# Fitting a nanobody to the helix and strand of HypA

A site built from a helix beside an exposed β-strand poses two chemical problems at once. A binder must cover the nonpolar side chains between them, and it must supply partners for the polar groups that lose their water in the process. Here the site belongs to the hydrogenase maturation factor HypA from Bacillota, and the binder is a nanobody. All structures and binding outcomes are computed, not measured.

Target sequence: MHELGICDALLKMLRNVAEEDQLQNVQSITVEVGTLSGVVPRFLSDCWQAVIDGTEFAAVDMIVETVEGEAQCIECGERFVADLERLRCPSCGGNKLTPVSGTDLTLKEILDAN

Starting nanobody: QLQLVESGGGLVQPGGSLRLSCAASGFRFAESSMAWVRQPHGKGLEYIAQIPGEGFIKYYSDSVKGRFTISRDNAKNTLYLQMNSLKPEDTAMYYCAKSTSGDPDDISYKGQGTQVTVSS

The two are predicted to dock like this:
Amino acid sequence: MHELGICDALLKMLRNVAEEDQLQNVQSITVEVGTLSGVVPRFLSDCWQAVIDGTEFAAVDMIVETVEGEAQCIECGERFVADLERLRCPSCGGNKLTPVSGTDLTLKEILDAN
Amino acid sequence: QLQLVESGGGLVQPGGSLRLSCAASGFRFAESSMAWVRQPHGKGLEYIAQIPGEGFIKYYSDSVKGRFTISRDNAKNTLYLQMNSLKPEDTAMYYCAKSTSGDPDDISYKGQGTQVTVSS
């Protein structure tokens, strides 16, 4: 994932919503990042500053919230909160896992002061 | 020529679920931002979900957040909307739309719609 491309998509989403809802003084956006999305929150925040510079949203802060992702073991069916430092089933020790949640990045909130 | 064909609507009881599909053709689907919009009878259009070509990035309106899930299959040129915990307020015509690029003709890039009716 390229955090610059993600931030470009977020800027376009924000622009679309601001036009549809007639938002004239956006203060911040909140982005919910799943831990299994492959997105690094710190890099995302840095890329946001670069993408909004020179735009109508140059003063808009990004608030990044994380959501713990869950995985399921294909071998034994155990569903658990994924540990990114040890991607193994806690019940059987297997490494055949499938993500069940926490794989998305969601533009969760747009805070408009007007 | 651009075509969007929605399907999967119907009559469902409150608390029920439906899955809408939108078959797209005539444009580079994988490169396009897509949306679901709805129009209750006699009311304006409401943007309810948006998904860019990168299908893990999503937006939902407050009215559907937590209940609806937008997704896409770029290999099949198909957009989806999974609708759970349906309420009478979700009763509307649902349209698949190619999301705006700043073109004033963006409304012309929606399909014929599929009716969703939530009634006890």

Numbering is sequential along each chain and follows no antibody scheme. Each candidate is made from, and compared with, the best design so far, called the baseline. Its changes are carried forward only if it replaces that baseline.

## The CDR2 region and its surroundings

The first candidate combines K58N, in the CDR2 region, with S99R in CDR3. Binder Lys58 forms a salt bridge with target Asp104 and backbone hydrogen bonds with target Leu105 and Leu107, while Ser99 grazes target Asn16. Relative to the baseline, predicted binding deteriorates. No reliable pose emerges, so the new contacts are unknown and neither change can be singled out.

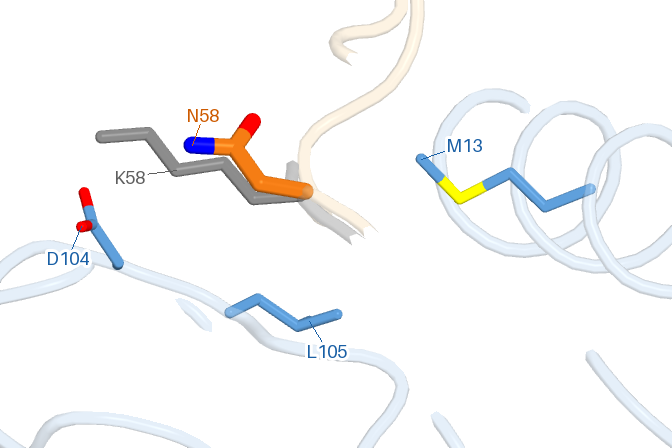
K58N overlaid on the baseline pose near target Met13, Asp104 and Leu105, with the old side chain gray, the new one orange and target residues blue. Here and below, any dashes link polar atoms that lie close in one sampled model; only those that persist from model to model count as bonds in the text.

Next come P52R and Y59S. Binder Pro52 rests on target Ala9 and Met13 in the helix, and Tyr59 spans helix and strand at target Met13, Val17 and Leu107. With these changes, the target is expected to find the nanobody a looser partner. The complex cannot be placed with confidence, but both changes plausibly sacrifice nonpolar packing.

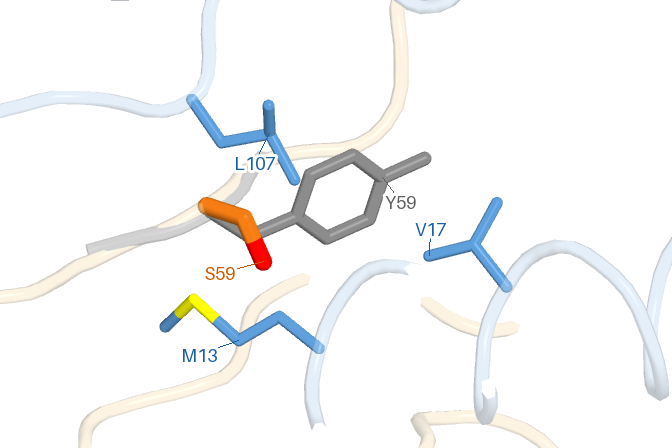
Y59S overlaid on the baseline pose, with target Met13, Val17 and Leu107.

F56I alters binder Phe56, which lies against target Ile6, Val39 and Leu105 and shares a backbone hydrogen bond with that leucine. The change is predicted to be unfavorable for binding. The new geometry is uncertain; isoleucine is also hydrophobic, but probably lacks the reach and flat face of the ring.

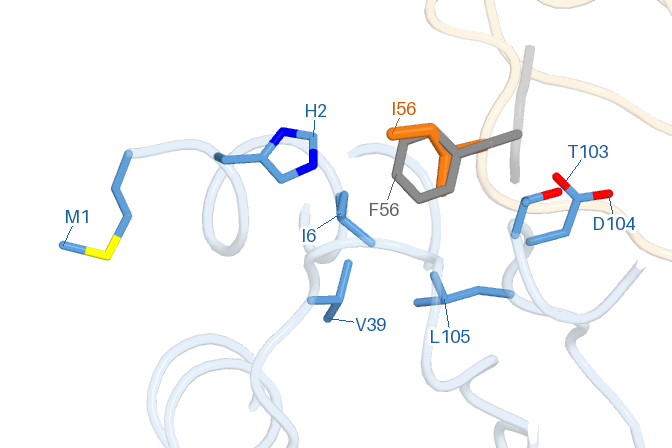
F56I among target Ile6, Val39 and Leu105.

Y59D replaces the binder tyrosine that covers target Met13, Val17 and Leu107. In the calculation, it appears to compromise binding. No dependable pose results, although a carboxylate would be costly to strip of water on such a nonpolar patch.

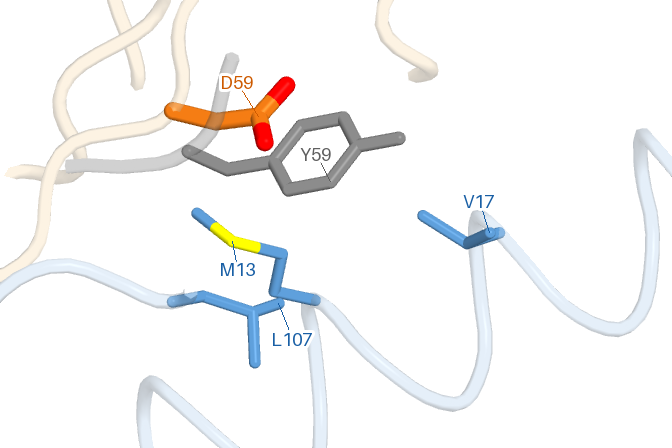
Y59D beside target Met13, Val17 and Leu107.

I57M and K58H change adjacent binder residues: Ile57 contacts target Ile6 and Met13, and Lys58 pairs with target Asp104. The predicted affinity trails that of the baseline. Without a trustworthy pose, the cause could be methionine's flexibility, histidine's shorter and mostly neutral side chain, or both.

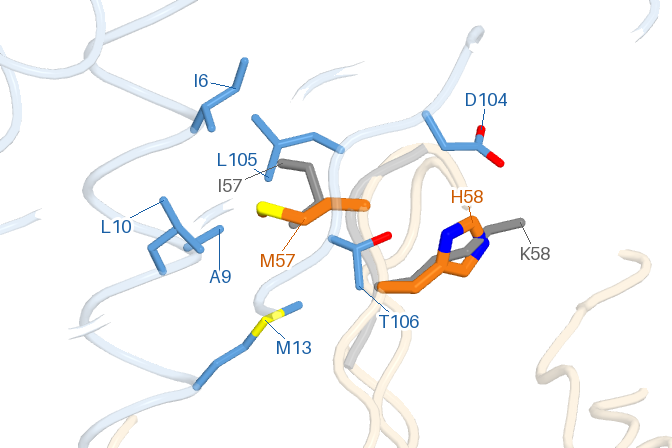
I57M and K58H near target Ile6, Met13, Asp104 and Leu105.

E54Y puts an aromatic ring in place of binder Glu54, a CDR2 residue with no steady target contact. Modelled binding declines relative to the baseline. The pose becomes uncertain, and the contacts do not explain the loss.

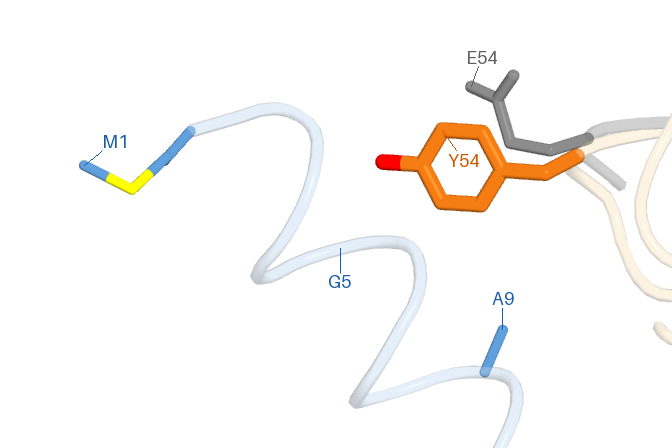
E54Y with target Met1, Gly5 and Ala9.

K58N is now made alone, replacing the binder lysine that pairs with target Asp104. The nanobody is predicted to become a looser partner, so this change needs no help from S99R to do harm. No firm pose is obtained. Asparagine retains the backbone groups that pair with the strand, which suggests that lysine's charge or length matters.

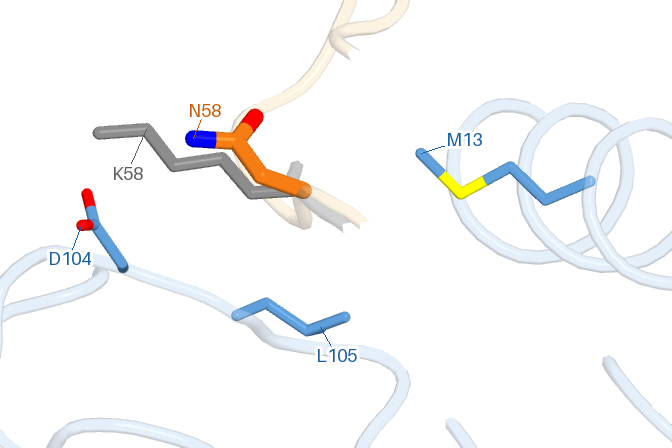
K58N superimposed on the baseline pose, with target Met13, Asp104 and Leu105.

G53P replaces binder Gly53, which follows Pro52 in CDR2 and makes no lasting contact with the target. The change is computed to be favorable for binding, and it enters the baseline. Pro53 makes no lasting contact either. Because proline restricts the backbone, it may hold the loop nearer its bound shape, though the contacts cannot establish this.

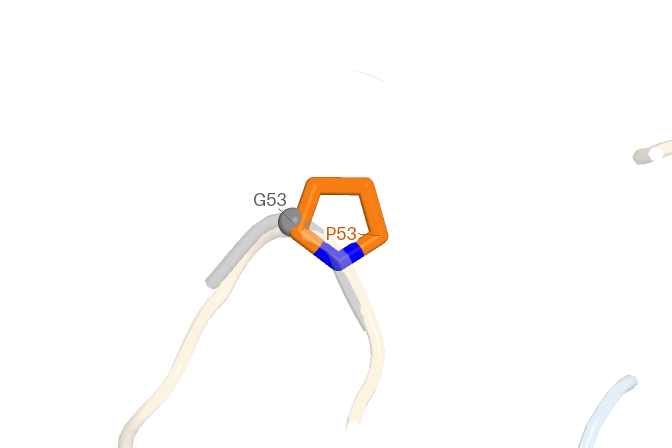
G53P, with no target residue close enough to be drawn.

## The contacts across helix and strand

K58F and Y59V alter the binder's salt bridge to target Asp104 and its ring over target Met13, Val17 and Leu107. The pair appears to compromise modelled binding severely. No credible pose is found. Losing both the charge and the tyrosine's coverage is a likely cause, but their shares cannot be separated.

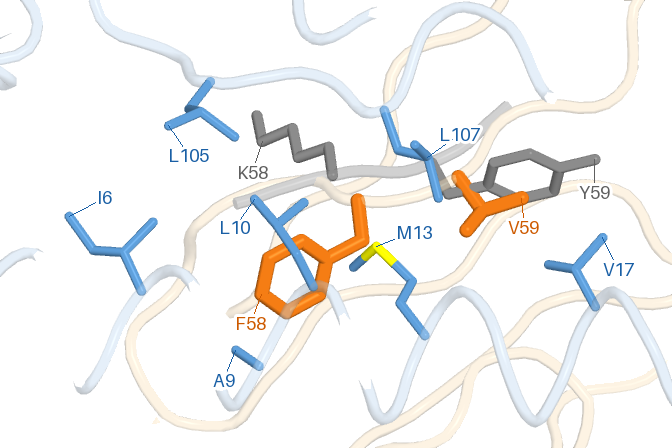
K58F and Y59V overlaid on the baseline pose, near target Met13, Val17, Leu105 and Leu107.

Q50T shortens binder Gln50, at the start of CDR2, which lies against target Met13 and hydrogen-bonds to target Asn16. The computed affinity falls short of the baseline's. Thr50 only brushes Met13 and makes no bond to Asn16, probably because its hydroxyl cannot reach as far as the glutamine amide.

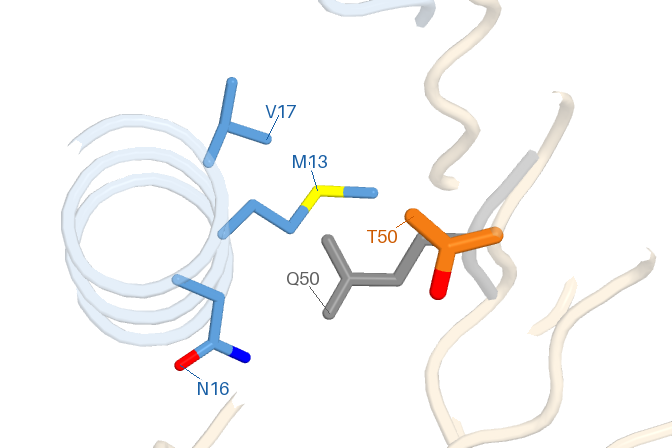
Q50T facing target Met13, Asn16 and Val17.

F56R and K58N change both binder residues that pair with the target strand. Phe56 also contacts target Ile6, Val39 and Leu105, and Lys58 contacts target Asp104. Against the baseline, predicted binding deteriorates sharply. The arrangement is unresolved, but a charge in a nonpolar site would plausibly compound the loss of the salt bridge.

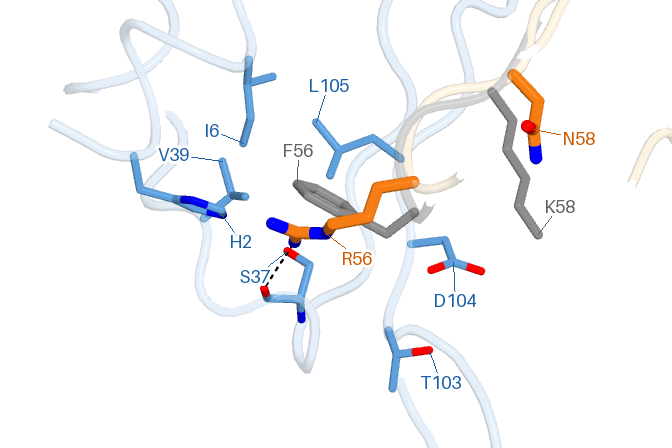
F56R and K58N with target Ile6, Val39, Asp104 and Leu105.

Q50Y substitutes a ring for the binder glutamine that meets target Met13 and Asn16. The target is expected to find this candidate a far looser partner. Its contacts cannot be assigned reliably. Tyrosine may be too bulky where threonine is too short, suggesting a need for a slender polar side chain of the appropriate length.

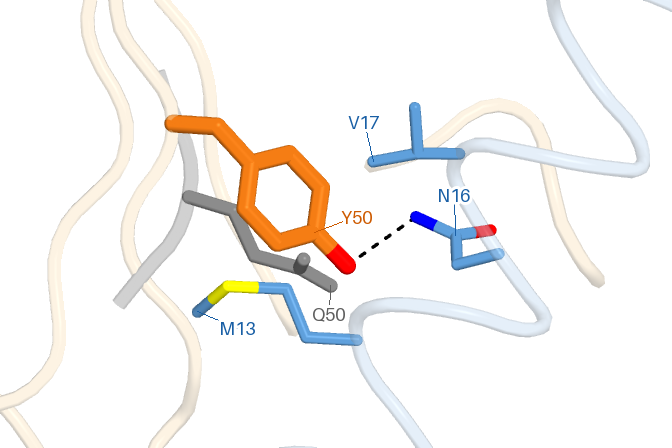
Q50Y facing target Met13, Asn16 and Val17.

Q50R is paired with Y59I. Both original binder residues touch target Met13, with Gln50 also reaching target Asn16 and Tyr59 target Val17 and Leu107. The combination is predicted to be highly unfavorable, and it yields no convincing pose. Arginine may crowd the helix and isoleucine may cover too little, but neither is tested alone.

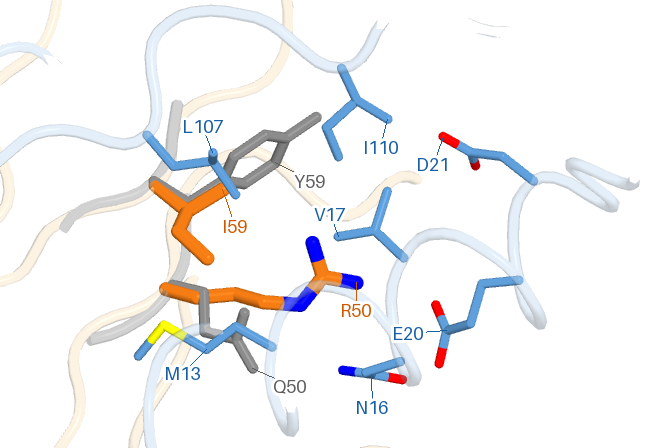
Q50R and Y59I near target Met13, Asn16, Val17 and Leu107.

F56I returns, now alongside Pro53, again replacing the binder ring that meets target Ile6, Val39 and Leu105. In the calculation, it appears to weaken binding greatly. The pose is again doubtful. The wider gap may simply reflect a better baseline; in any case, Pro53 does not seem to make the ring dispensable.

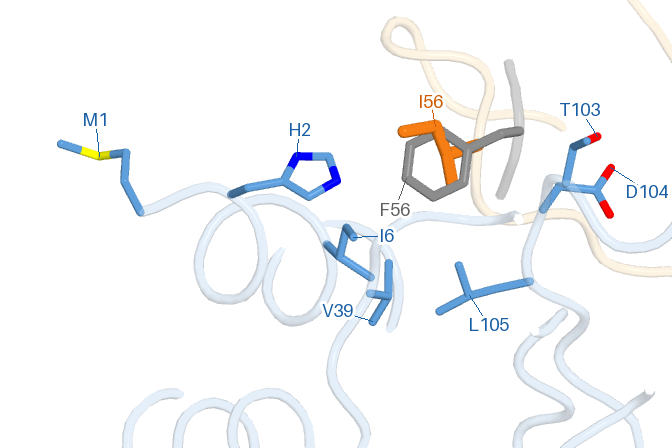
F56I with target His2, Ile6, Val39 and Leu105.

## CDR3, CDR1 and the helix face

Y59I is combined with D106N in CDR3. Binder Tyr59 covers target Met13, Val17 and Leu107, whereas binder Asp106 has no consistent target contact. The predicted affinity lies far below the baseline's, and the complex has no well-defined geometry. Suspicion falls on Y59I, since every candidate lacking the tyrosine fares worse, but this pairing does not isolate it.

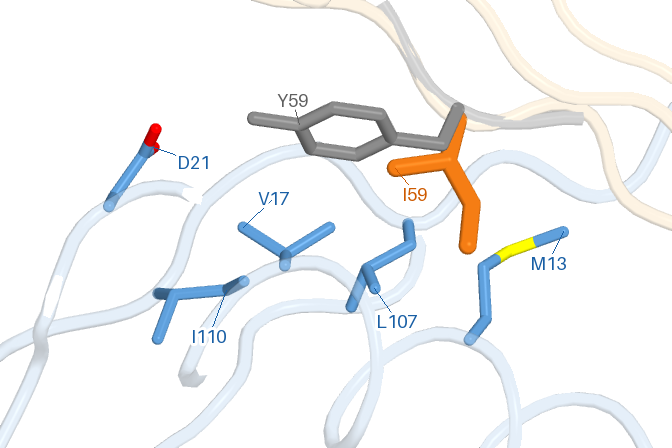
Y59I overlaid on the baseline pose, near target Met13, Val17, Leu107 and Ile110.

D106G removes the side chain of that same binder aspartate, which has no steady partner on the target. Relative to the baseline, computed binding improves, and the change is kept along with G53P. Gly106 shows no steady contact in this candidate, so the reason is unclear. Greater backbone freedom or the removal of a negative charge may help CDR3 settle beside the helix.

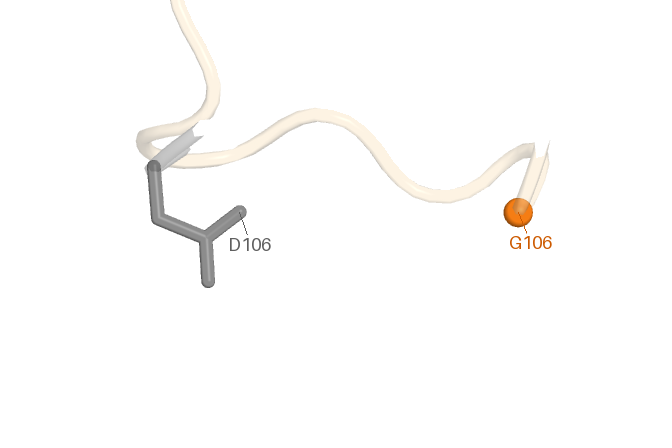
D106G, with the previous binder overlaid on the new pose and no target residue near enough to be drawn.

S33I in CDR1 is combined with D105G in CDR3. Neither Ser33 nor Asp105 of the binder touches the target consistently. With both changes, the nanobody is predicted to be a tighter partner, and it becomes the baseline. Ile33 rests against target Lys12 and Met13, while Gly105 grazes target Arg15, Asn16 and Glu19.

Neighboring contacts shift as well. Binder Tyr47 gains contact with target Asn16, Gln50 gains a hydrogen bond to the backbone of target Met13, and Tyr59 no longer touches that methionine. The benefit may come from added nonpolar packing, from removing a carboxylate near target Glu19, or from both.

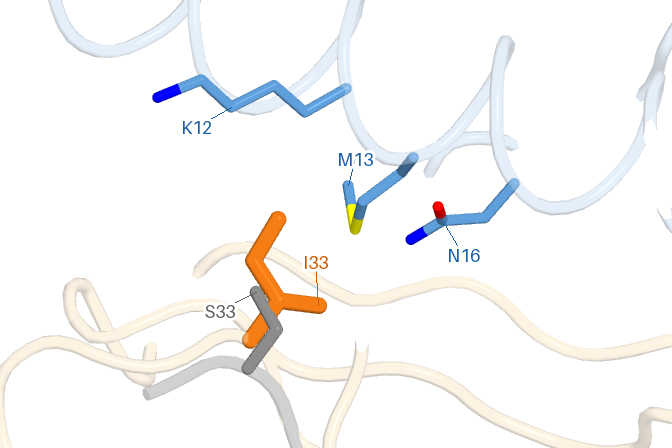
S33I beside target Lys12, Met13 and Asn16.

## The assembled interface

The best design carries S33I, G53P, D105G and D106G. Its predicted binding is far better than that of the starting nanobody, and its interface is modelled with confidence.

Final nanobody: QLQLVESGGGLVQPGGSLRLSCAASGFRFAESIMAWVRQPHGKGLEYIAQIPPEGFIKYYSDSVKGRFTISRDNAKNTLYLQMNSLKPEDTAMYYCAKSTSGDPGGISYKGQGTQVTVSS

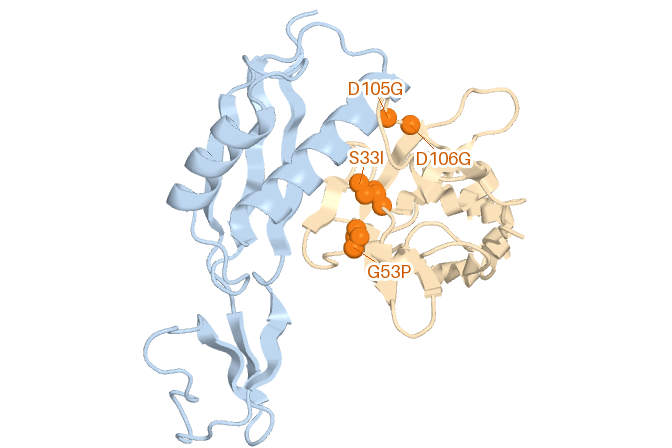
The final complex, with the target pale blue, the binder pale orange and the side chains that differ from the start shown as orange spheres.

Along the target strand, the predictions favor backbone pairing through binder positions 56 and 58, with suitable side chains around it. These are an aromatic ring at 56 for target Ile6, Val39 and Leu105, a long cation at 58 for target Asp104, and another ring at 59 for target Val17 and Leu107. Binder Lys65 adds a hydrogen bond to the backbone of target Lys108.

Along the helix, the favored design surrounds target Met13 with the nonpolar binder residues Ile33, Pro52 and Ile57, and lays Tyr47 against target Asn16 and Glu20. That asparagine forms hydrogen bonds with binder Gln50, Ser99 and the backbone of Gly106, while binder Asp103 lies against target Arg15.

The predictions argue against smaller or charged replacements for the rings at 56 and 59, against losing the lysine at 58, and against shorter or bulkier residues at 50. They favor keeping this core and adjusting its edges, with proline at 53, glycine at 106, and isoleucine at 33 together with glycine at 105. Even there, as E54Y shows, a residue without target contacts is not necessarily free to change.